Designing a nanobody against DNA polymerase III subunit alpha

The target is DNA polymerase III subunit alpha, or a portion of it: MNKTRLAYFEEDDVLHLVVSDDEEAGSVEVSPNITTELNNRGELIGIEILGASTFIRDSVLESVHAKILDLAKAKTA

The starting nanobody is: EVQLVESGGGLVQPGGSLTLSCAASGFTSRGGFRAWYRQAPGKKRELVAGIASSGSTKYMDSVKGRFTISRDNAKNSVYLQMNSLRAEDTAVYYCATYEIRPVGDDVTLKPERLWGQGTLVTVSS

Folding the sequences together gives this model.
């Protein structure tokens, strides 16, 4: 049974998401800080995120900011 | 088991250059990210530069524009080109990699970082 697992390397701020235990046959940069790992069938088996704390924080803040804006609109309406 | 061997350290004058090498031997399970760390006396070990298997790079601010990390996957090697060296770059430089082993599929990931023994870089007049 494949389970998604997380490895966080605090000192270099790298998050590694393991999707499958398959052998890595290649990798692709999908953005400047995100690399996908692929097996020999081109299926996703992992993701490496550089600067993970900043990426996660900004994503959470964007979600919270959107929620606050929705609440502010409701109050002024 | 993966073994890491650093080389290329030495004594150099300010403004000089060095190239550090890190050769890996053995088999790795996963994780293509490779890194150079350094530790100066009395300080914590700090990330200098890292490179993902895709070639994406990361540098600490103080070395941007002066240091270049690169990799040669065929030789299983990572390099750090250090230019415009300063006294504050004096440190023991360590190569690092990661191994995530799936032994016991339900284990919370606490991956072990694999380190070399280090190579000393001294920048002095």
């Amino acid at each position: 049974m494949n389970k998604t697992r997380l490895a966080y390397f605090e000192e270099d701020d790298v998050l590694h998401l393991v999707v499958s235990d398959d052998e890595e046959a290649g990798s692709v940069e999908v953005s400047p800080n995100i690399t996908t790992e692929l097996n020999n069938r081109g299926e996703l088996i992992g993701i490496e995120i550089l600067g993970a704390s900043t990426f996660i924080r900004d994503s959470v803040l964007e979600s919270v900011h959107a929620k606050i804006l929705d609440l502010a609109k409701a109050k002024t309406a | 088991e993966v073994q890491l061997v650093e080389s290329g350290g030495g004594l150099v004058q300010p403004g000089g250059s060095l190239t550090l090498s890190c050769a890996a031997s053995g088999f790795t399970s996963r994780g293509g990210f490779r890194a150079w760390y350094r530790q100066a006396p009395g300080k914590k070990r700090e990330l200098v530069a890292g490179i993902a298997s895709s070639g994406s790079t990361k540098y600490m601010d103080s070395v941007k524009g002066r240091f270049t990390i690169s990799r040669d996957n065929a030789k299983n090697s990572v390099y750090l080109q250090m230019n415009s060296l300063r006294a504050e770059d004096t440190a023991v430089y360590y190569c690092a990699t990661y191994e995530i082993r799936p032994v016991g599929d339900d284990v919370t990931l606490k991956p072990e970082r694999l380190w070399g023994q280090g190579t000393l870089v001294t920048v002095s007049s």

All structures and outcomes here are computed predictions, and none has been tested by experiment.

Trial 1. The starting nanobody is our first parent, meaning the best design so far, and has no reliably modelled contacts. What happens with S to T at position 54 and S to K at position 56, both in CDR2?

Prediction: The variant ranks worse, so the parent stays. Neither design docks convincingly, leaving no contacts to explain the difference.

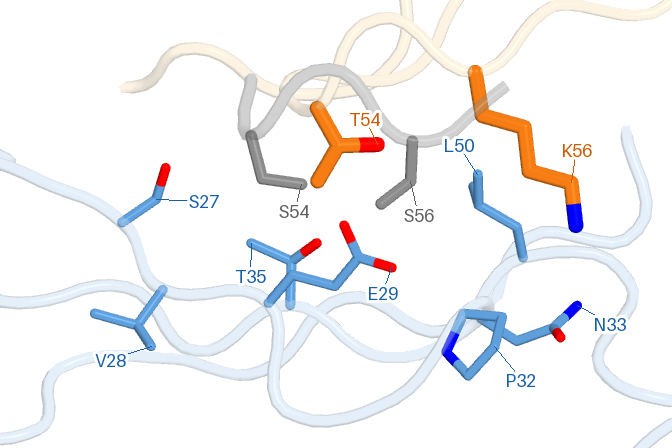
Binder mutations at 54 and 56 near target S27, E29, P32 and T35, with old side chains gray, new ones orange and target residues blue. In every panel, a dashed line is a polar contact in that particular model; some don't hold up in repeat predictions, and the text doesn't count them.

Trial 2. From the same unplaced parent, how about R to S at position 30, P to A at position 102 and P to M at position 111?

Prediction: This ranks lower and is dropped. Its placement remains uncertain, and so does the cause.

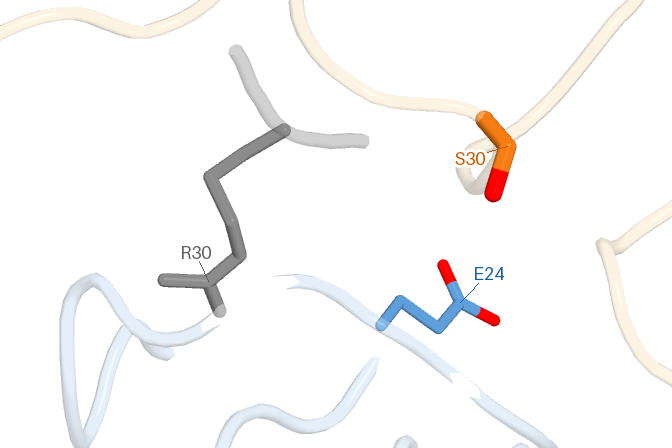
R to S at binder position 30 near target E24, with the old binder overlaid on the new pose.

Trial 3. Still without contacts to go on, what would you expect from F to Y at position 33 in CDR1 and V to S at position 107 in CDR3?

Prediction: The pair ranks better and is carried forward. Binder Y33 hydrogen-bonds to target D12, rests against D12, V14 and L50, and makes a backbone hydrogen bond to E48. Binder S107 only grazes the target, so the likelier contributor is tyrosine's hydroxyl, a good partner for a carboxylate.

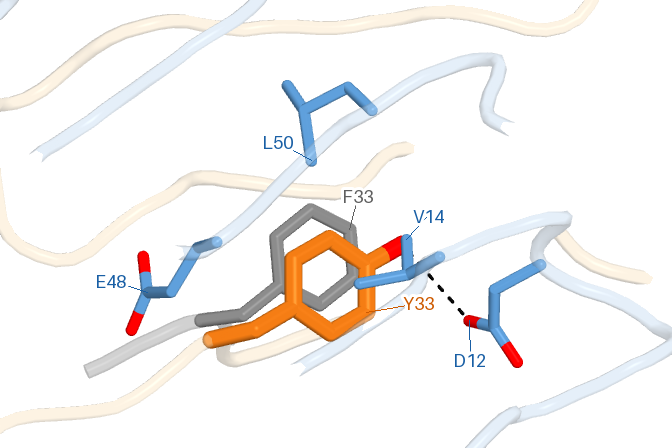
F to Y at binder position 33 among target D12, V14, E48 and L50.

Trial 4. Binder S29 has no stable contact, A52 skims target T35, E48 and L50, and binder S53 hydrogen-bonds to target S27 and E48. What follows from S to F at position 29, A to L at position 52 and S to R at position 53?

Prediction: The ranking hardly moves, and the parent stays. Leucine packs against target E48 and L50, while arginine trades serine's bonds for a salt bridge to target E24. Gains and losses may cancel.

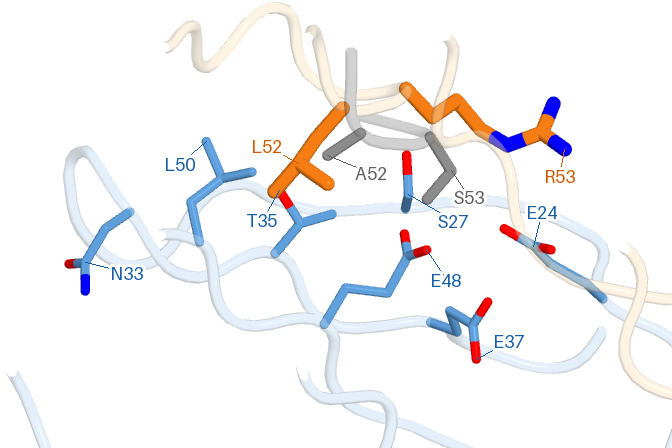
Binder mutations at 52 and 53 near target E24, S27, E48 and L50.

Trial 5. Binder S54 bonds to target S27 and T35, binder I100 covers target A7, F9, H16 and V18, and binder L109 meets target R5 and V18. Suppose we combine A to L at position 52, S to A at position 54, I to N at position 100 and L to I at position 109?

Prediction: The set is predicted to be tolerated, without gain, and is not kept. Leucine's added packing may offset the lost bond to target T35 and asparagine's smaller footprint.

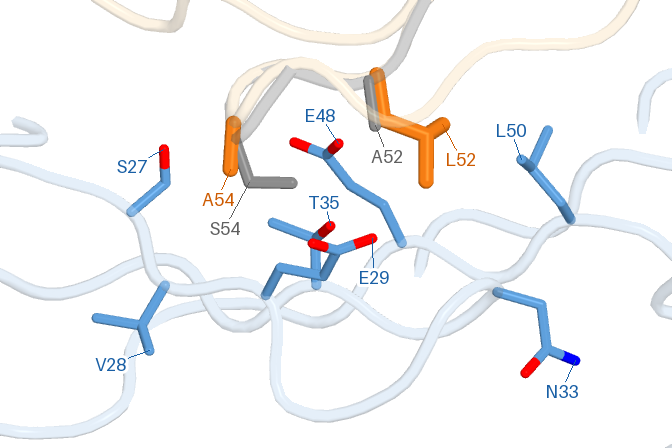
Binder mutations at 52 and 54 near target S27, E29, T35, E48 and L50.

Trial 6. Binder S29, T108 and K110 make no lasting contacts. What comes of S to Y at position 29, T to R at position 108 and K to N at position 110?

Prediction: This is a better predicted binder and becomes the parent. Binder R108 pairs backbone to backbone with target L6 and Y8. Binder N110 does likewise with target Y8 and also bonds to E10. CDR3 probably benefits from lining up along the target's strand.

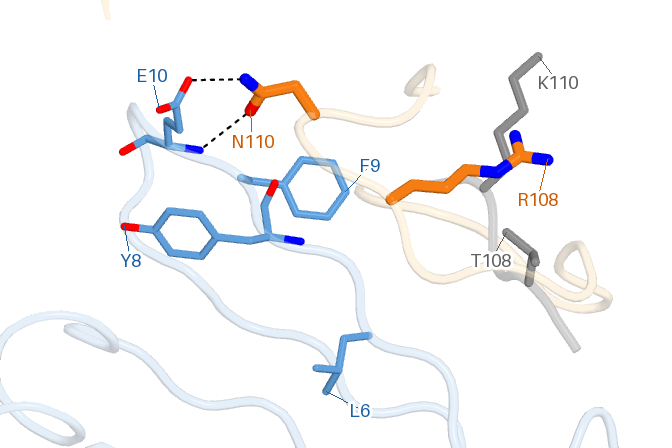
Binder mutations at 108 and 110 beside target L6, Y8, F9 and E10, with the old binder overlaid on the new pose.

Trial 7. Binder S53 bonds to target E24, S27 and E48, binder G104 bonds to target R5, and binder L109 leans on target Y8 and E10. How do S to G at position 53, G to D at position 104 and L to V at position 109 fare?

Prediction: They rank worse and are discarded. Glycine keeps only a backbone bond to target S27, and the other new residues make glancing contact. Losing serine's hydroxyl is a plausible cause, though it is not isolated.

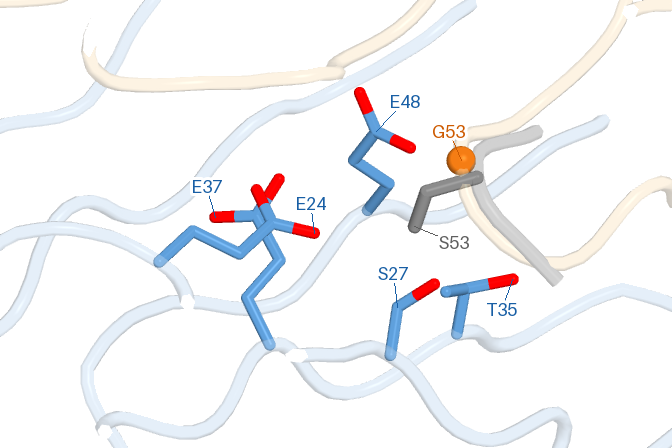
S to G at binder position 53 near target E24, S27 and E48.

Trial 8. Binder A52 touches target L50, and binder R101 reaches target S20, D21 and I45 while salt-bridging E37. Target R5 bonds to binder G104 and brushes D106. What of A to L at position 52, R to S at position 101, G to D at position 104 and D to S at position 106?

Prediction: The design ranks higher, and all four are kept. Leucine spans target T35, E48 and L50, and binder S101 makes a backbone bond to target R5. Binder R30 takes over target S20 and E37, suggesting that the two arginines compete for one site.

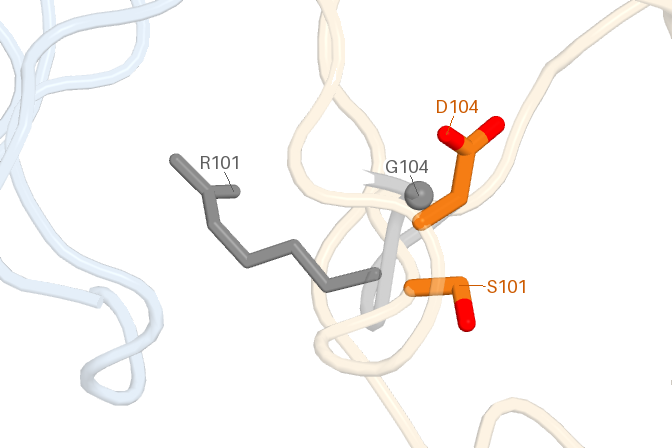
Binder mutations at 101 and 104, with the old binder overlaid on the new pose and no target residue near enough to draw.

Trial 9. Binder R30 holds target S20, D22, E37 and I45, and binder K58 meets target D12 and L50. Binder S101 bonds to target R5, and binder N110 to target Y8 and E10. What if we make R to S at position 30, K to R at position 58, S to T at position 101 and N to K at position 110?

Prediction: The result is a far poorer predicted binder, so the parent stands. The variant no longer docks reliably. Serine presumably cannot replace arginine's reach and charge, though the other mutations may share responsibility.

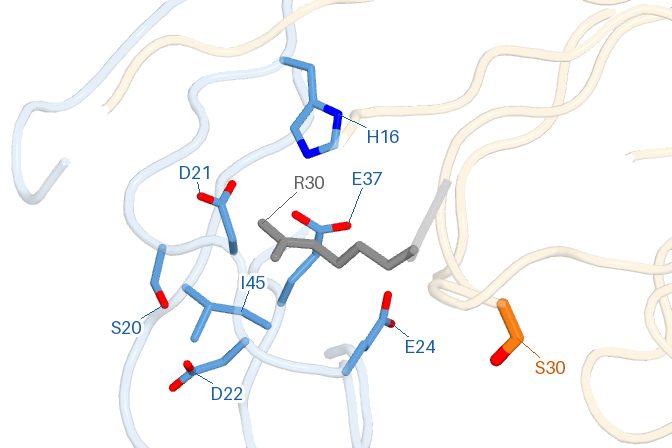
R to S at binder position 30 near target S20, D22, E37 and I45, with the variant overlaid on the parent's pose.

Trial 10. Binder K58 bonds to the backbone of target D12 and lies against L50, while binder V103 has no regular partner. Where do K to D at position 58 and V to G at position 103 leave us?

Prediction: About level with the parent, which stays. Aspartate retains only the contact with target L50, and glycine gains a backbone bond to target D21. Either lysine's bond matters little or the new one compensates.

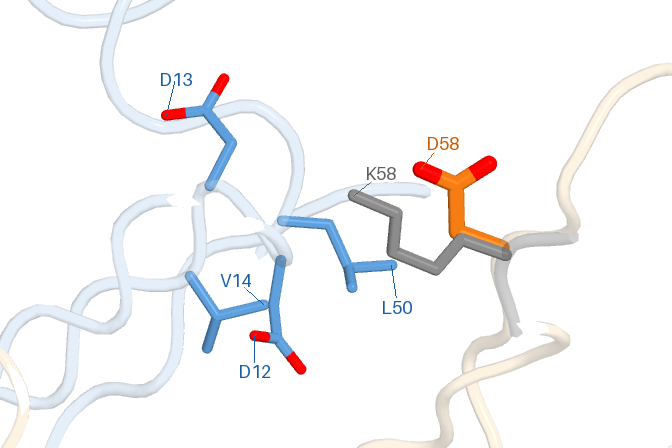
K to D at binder position 58 near target D12, D13, V14 and L50.

Trial 11. Binder Y98 packs against target F9 and H16 and hydrogen-bonds to the latter, while binder K58 and S101 sit as before. How would you rank K to T at position 58, Y to L at position 98 and S to N at position 101?

Prediction: Far lower, and none is retained. Leucine reaches target F9 but not H16, threonine loses target D12, and binder positions 101 and 104 lose their bonds to target R5. A loosened CDR3 may account for the drop.

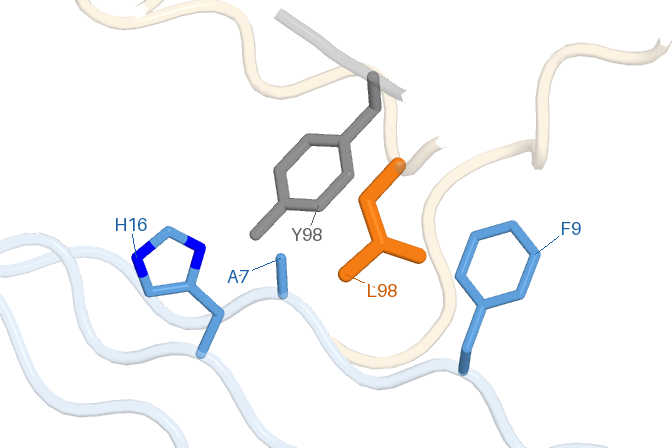
Y to L at binder position 98 near target A7, F9 and H16.

Trial 12. Binder Y33, S56 and D104 hydrogen-bond to target D12, E29 and R5, respectively. What is the effect of Y to F at position 33, S to G at position 56 and D to T at position 104?

Prediction: The combination is predicted to be damaging and is set aside. Phenylalanine still packs against target D12 and V14, but those hydrogen bonds all disappear. As in trial 3, the hydroxyl seems useful, although neither trial tests it alone.

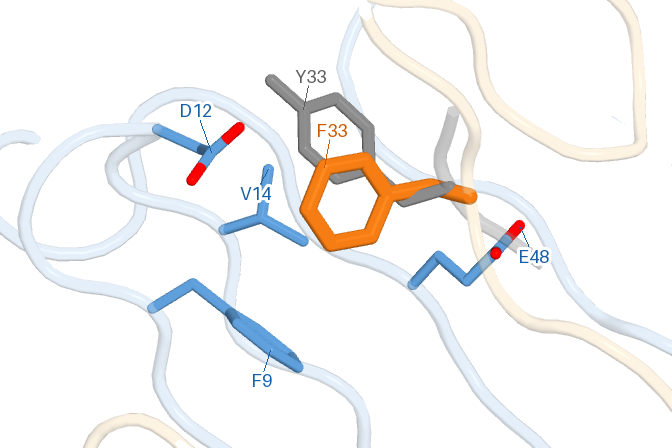
Y to F at binder position 33 among target F9, D12, V14 and E48.

Trial 13. Binder T28 has no consistent contact, R108 pairs with the backbone of target L6 and Y8, and binder L109 rests on target Y8. What about T to I at position 28, R to I at position 108 and L to V at position 109?

Prediction: These are predicted to be advantageous and give a new parent. Binder I108 packs against target L6 and stays paired with Y8, while binder V109 makes only light contact. Binder R30 gains target H16, V18 and E24. Hydrophobic packing at 108, this rearrangement or both could explain the gain.

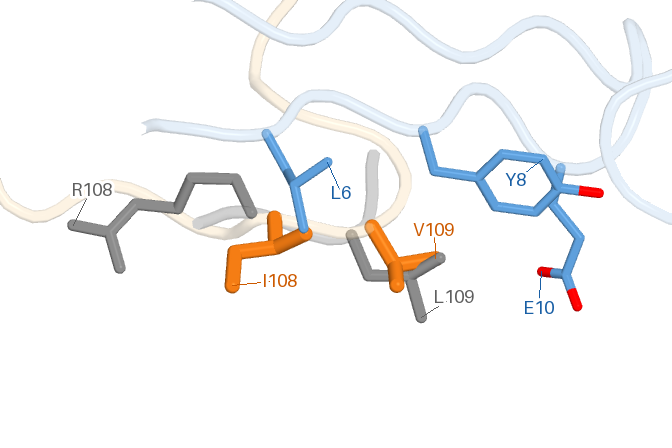
Binder mutations at 108 and 109 beside target L6, Y8 and E10.

Trial 14. Binder S53 bonds to target S27 and E48, and binder K58, S101 and I108 keep the partners already described. What happens with S to R at position 53, K to G at position 58, S to P at position 101 and I to G at position 108?

Prediction: The variant ranks far worse and is dropped. Arginine again swaps serine's bonds for target E24, proline keeps the bond to target R5, and the glycines make little or no contact. Since trial 4 tolerates that arginine, suspicion falls more on the lost strand pairing at 108 or on proline's rigidity.

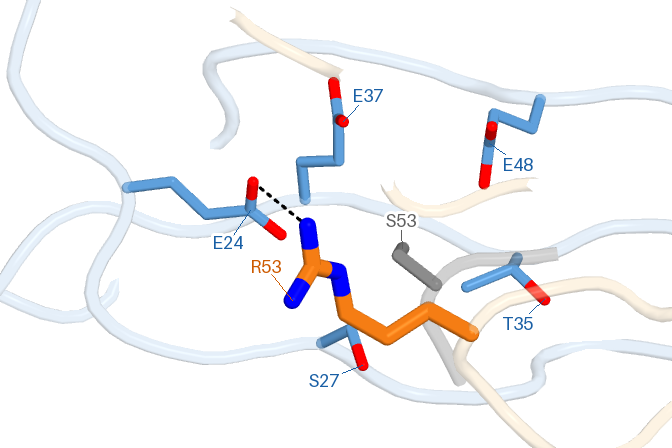
S to R at binder position 53 near target E24, S27 and E48.

Trial 15. Binder T57 grazes target L50, binder K58 meets target D12 and L50, and binder R113 lies on target F9 and salt-bridges D12. How do T to Y at position 57, K to I at position 58 and R to I at position 113 compare?

Prediction: They rank far below the parent, which remains. No dependable placement survives. With lysine's loss tolerated in trial 10, removing the salt bridge is a likelier cause, though tyrosine's bulk could contribute.

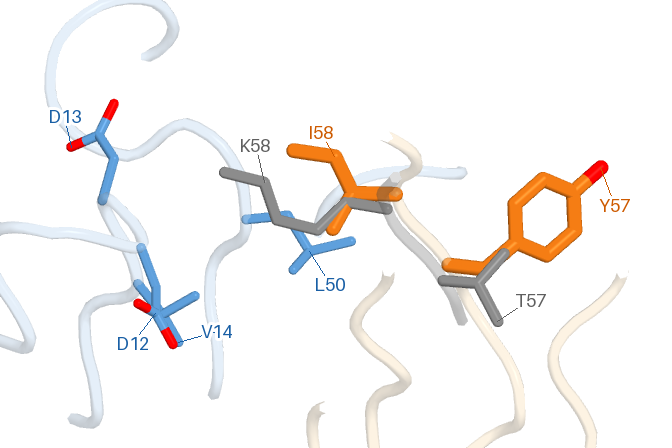
Binder mutations at 57 and 58 near target D12, D13, V14 and L50.

Trial 16. Binder I100 nestles against target R5, A7, H16 and V18, and binder S101 has its backbone bond to target R5. What do I to Y at position 100 and S to Y at position 101 bring?

Prediction: A much poorer predicted binder, which is not kept. Binder Y100 still packs and even bonds to target H16, but binder Y101 scarcely reaches target R5, and binder R30 loses target H16, V18 and E24. The large rings may displace that arginine.

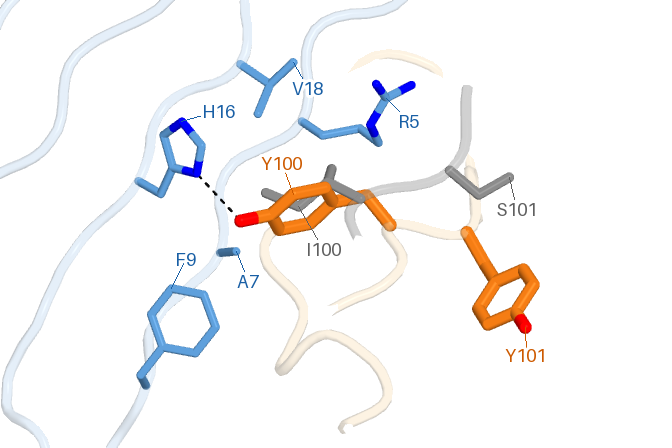
Binder mutations at 100 and 101 near target R5, A7, F9, H16 and V18.

The best design overall comes from trial 13 and also carries the mutations of trials 3, 6 and 8. It ranks far above the start, with a moderately confident predicted interface.

Its sequence is: EVQLVESGGGLVQPGGSLTLSCAASGFIYRGGYRAWYRQAPGKKRELVAGILSSGSTKYMDSVKGRFTISRDNAKNSVYLQMNSLRAEDTAVYYCATYEISPVDDSSIVNPERLWGQGTLVTVSS

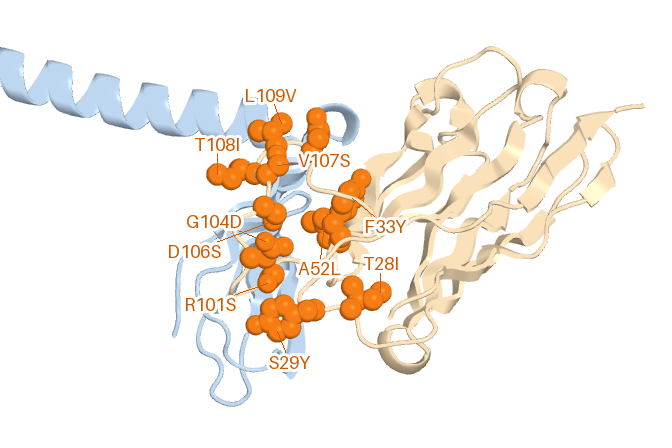
The final complex, with the target pale blue, the binder pale orange and side chains that differ from the start as orange spheres.

So what does this target want? The predictions favor hydrogen-bond donors and positive charges facing its acidic residues. Binder Y33, framework Y37 and R113 surround target D12, binder R30 bridges target E24 and E37, and serines at binder positions 53, 54 and 56 bond to target S27, E29, T35 and E48.

They also favor a CDR3 paired with the target's backbone at Y8, with isoleucine at binder position 108 and asparagine at 110. Binder Y98 and I100 cover the patch formed by target A7, F9, H16 and V18, and a small serine suits binder position 101. Leucine fits at binder position 52, though it shows no clear benefit of its own.

The predictions disfavor stripping hydroxyls from binder positions 33 and 98, removing the arginines at 30 and 113, placing glycine at 53 or 108, and crowding 100 and 101 with aromatic rings. Because every trial combines mutations, each of these preferences remains an inference.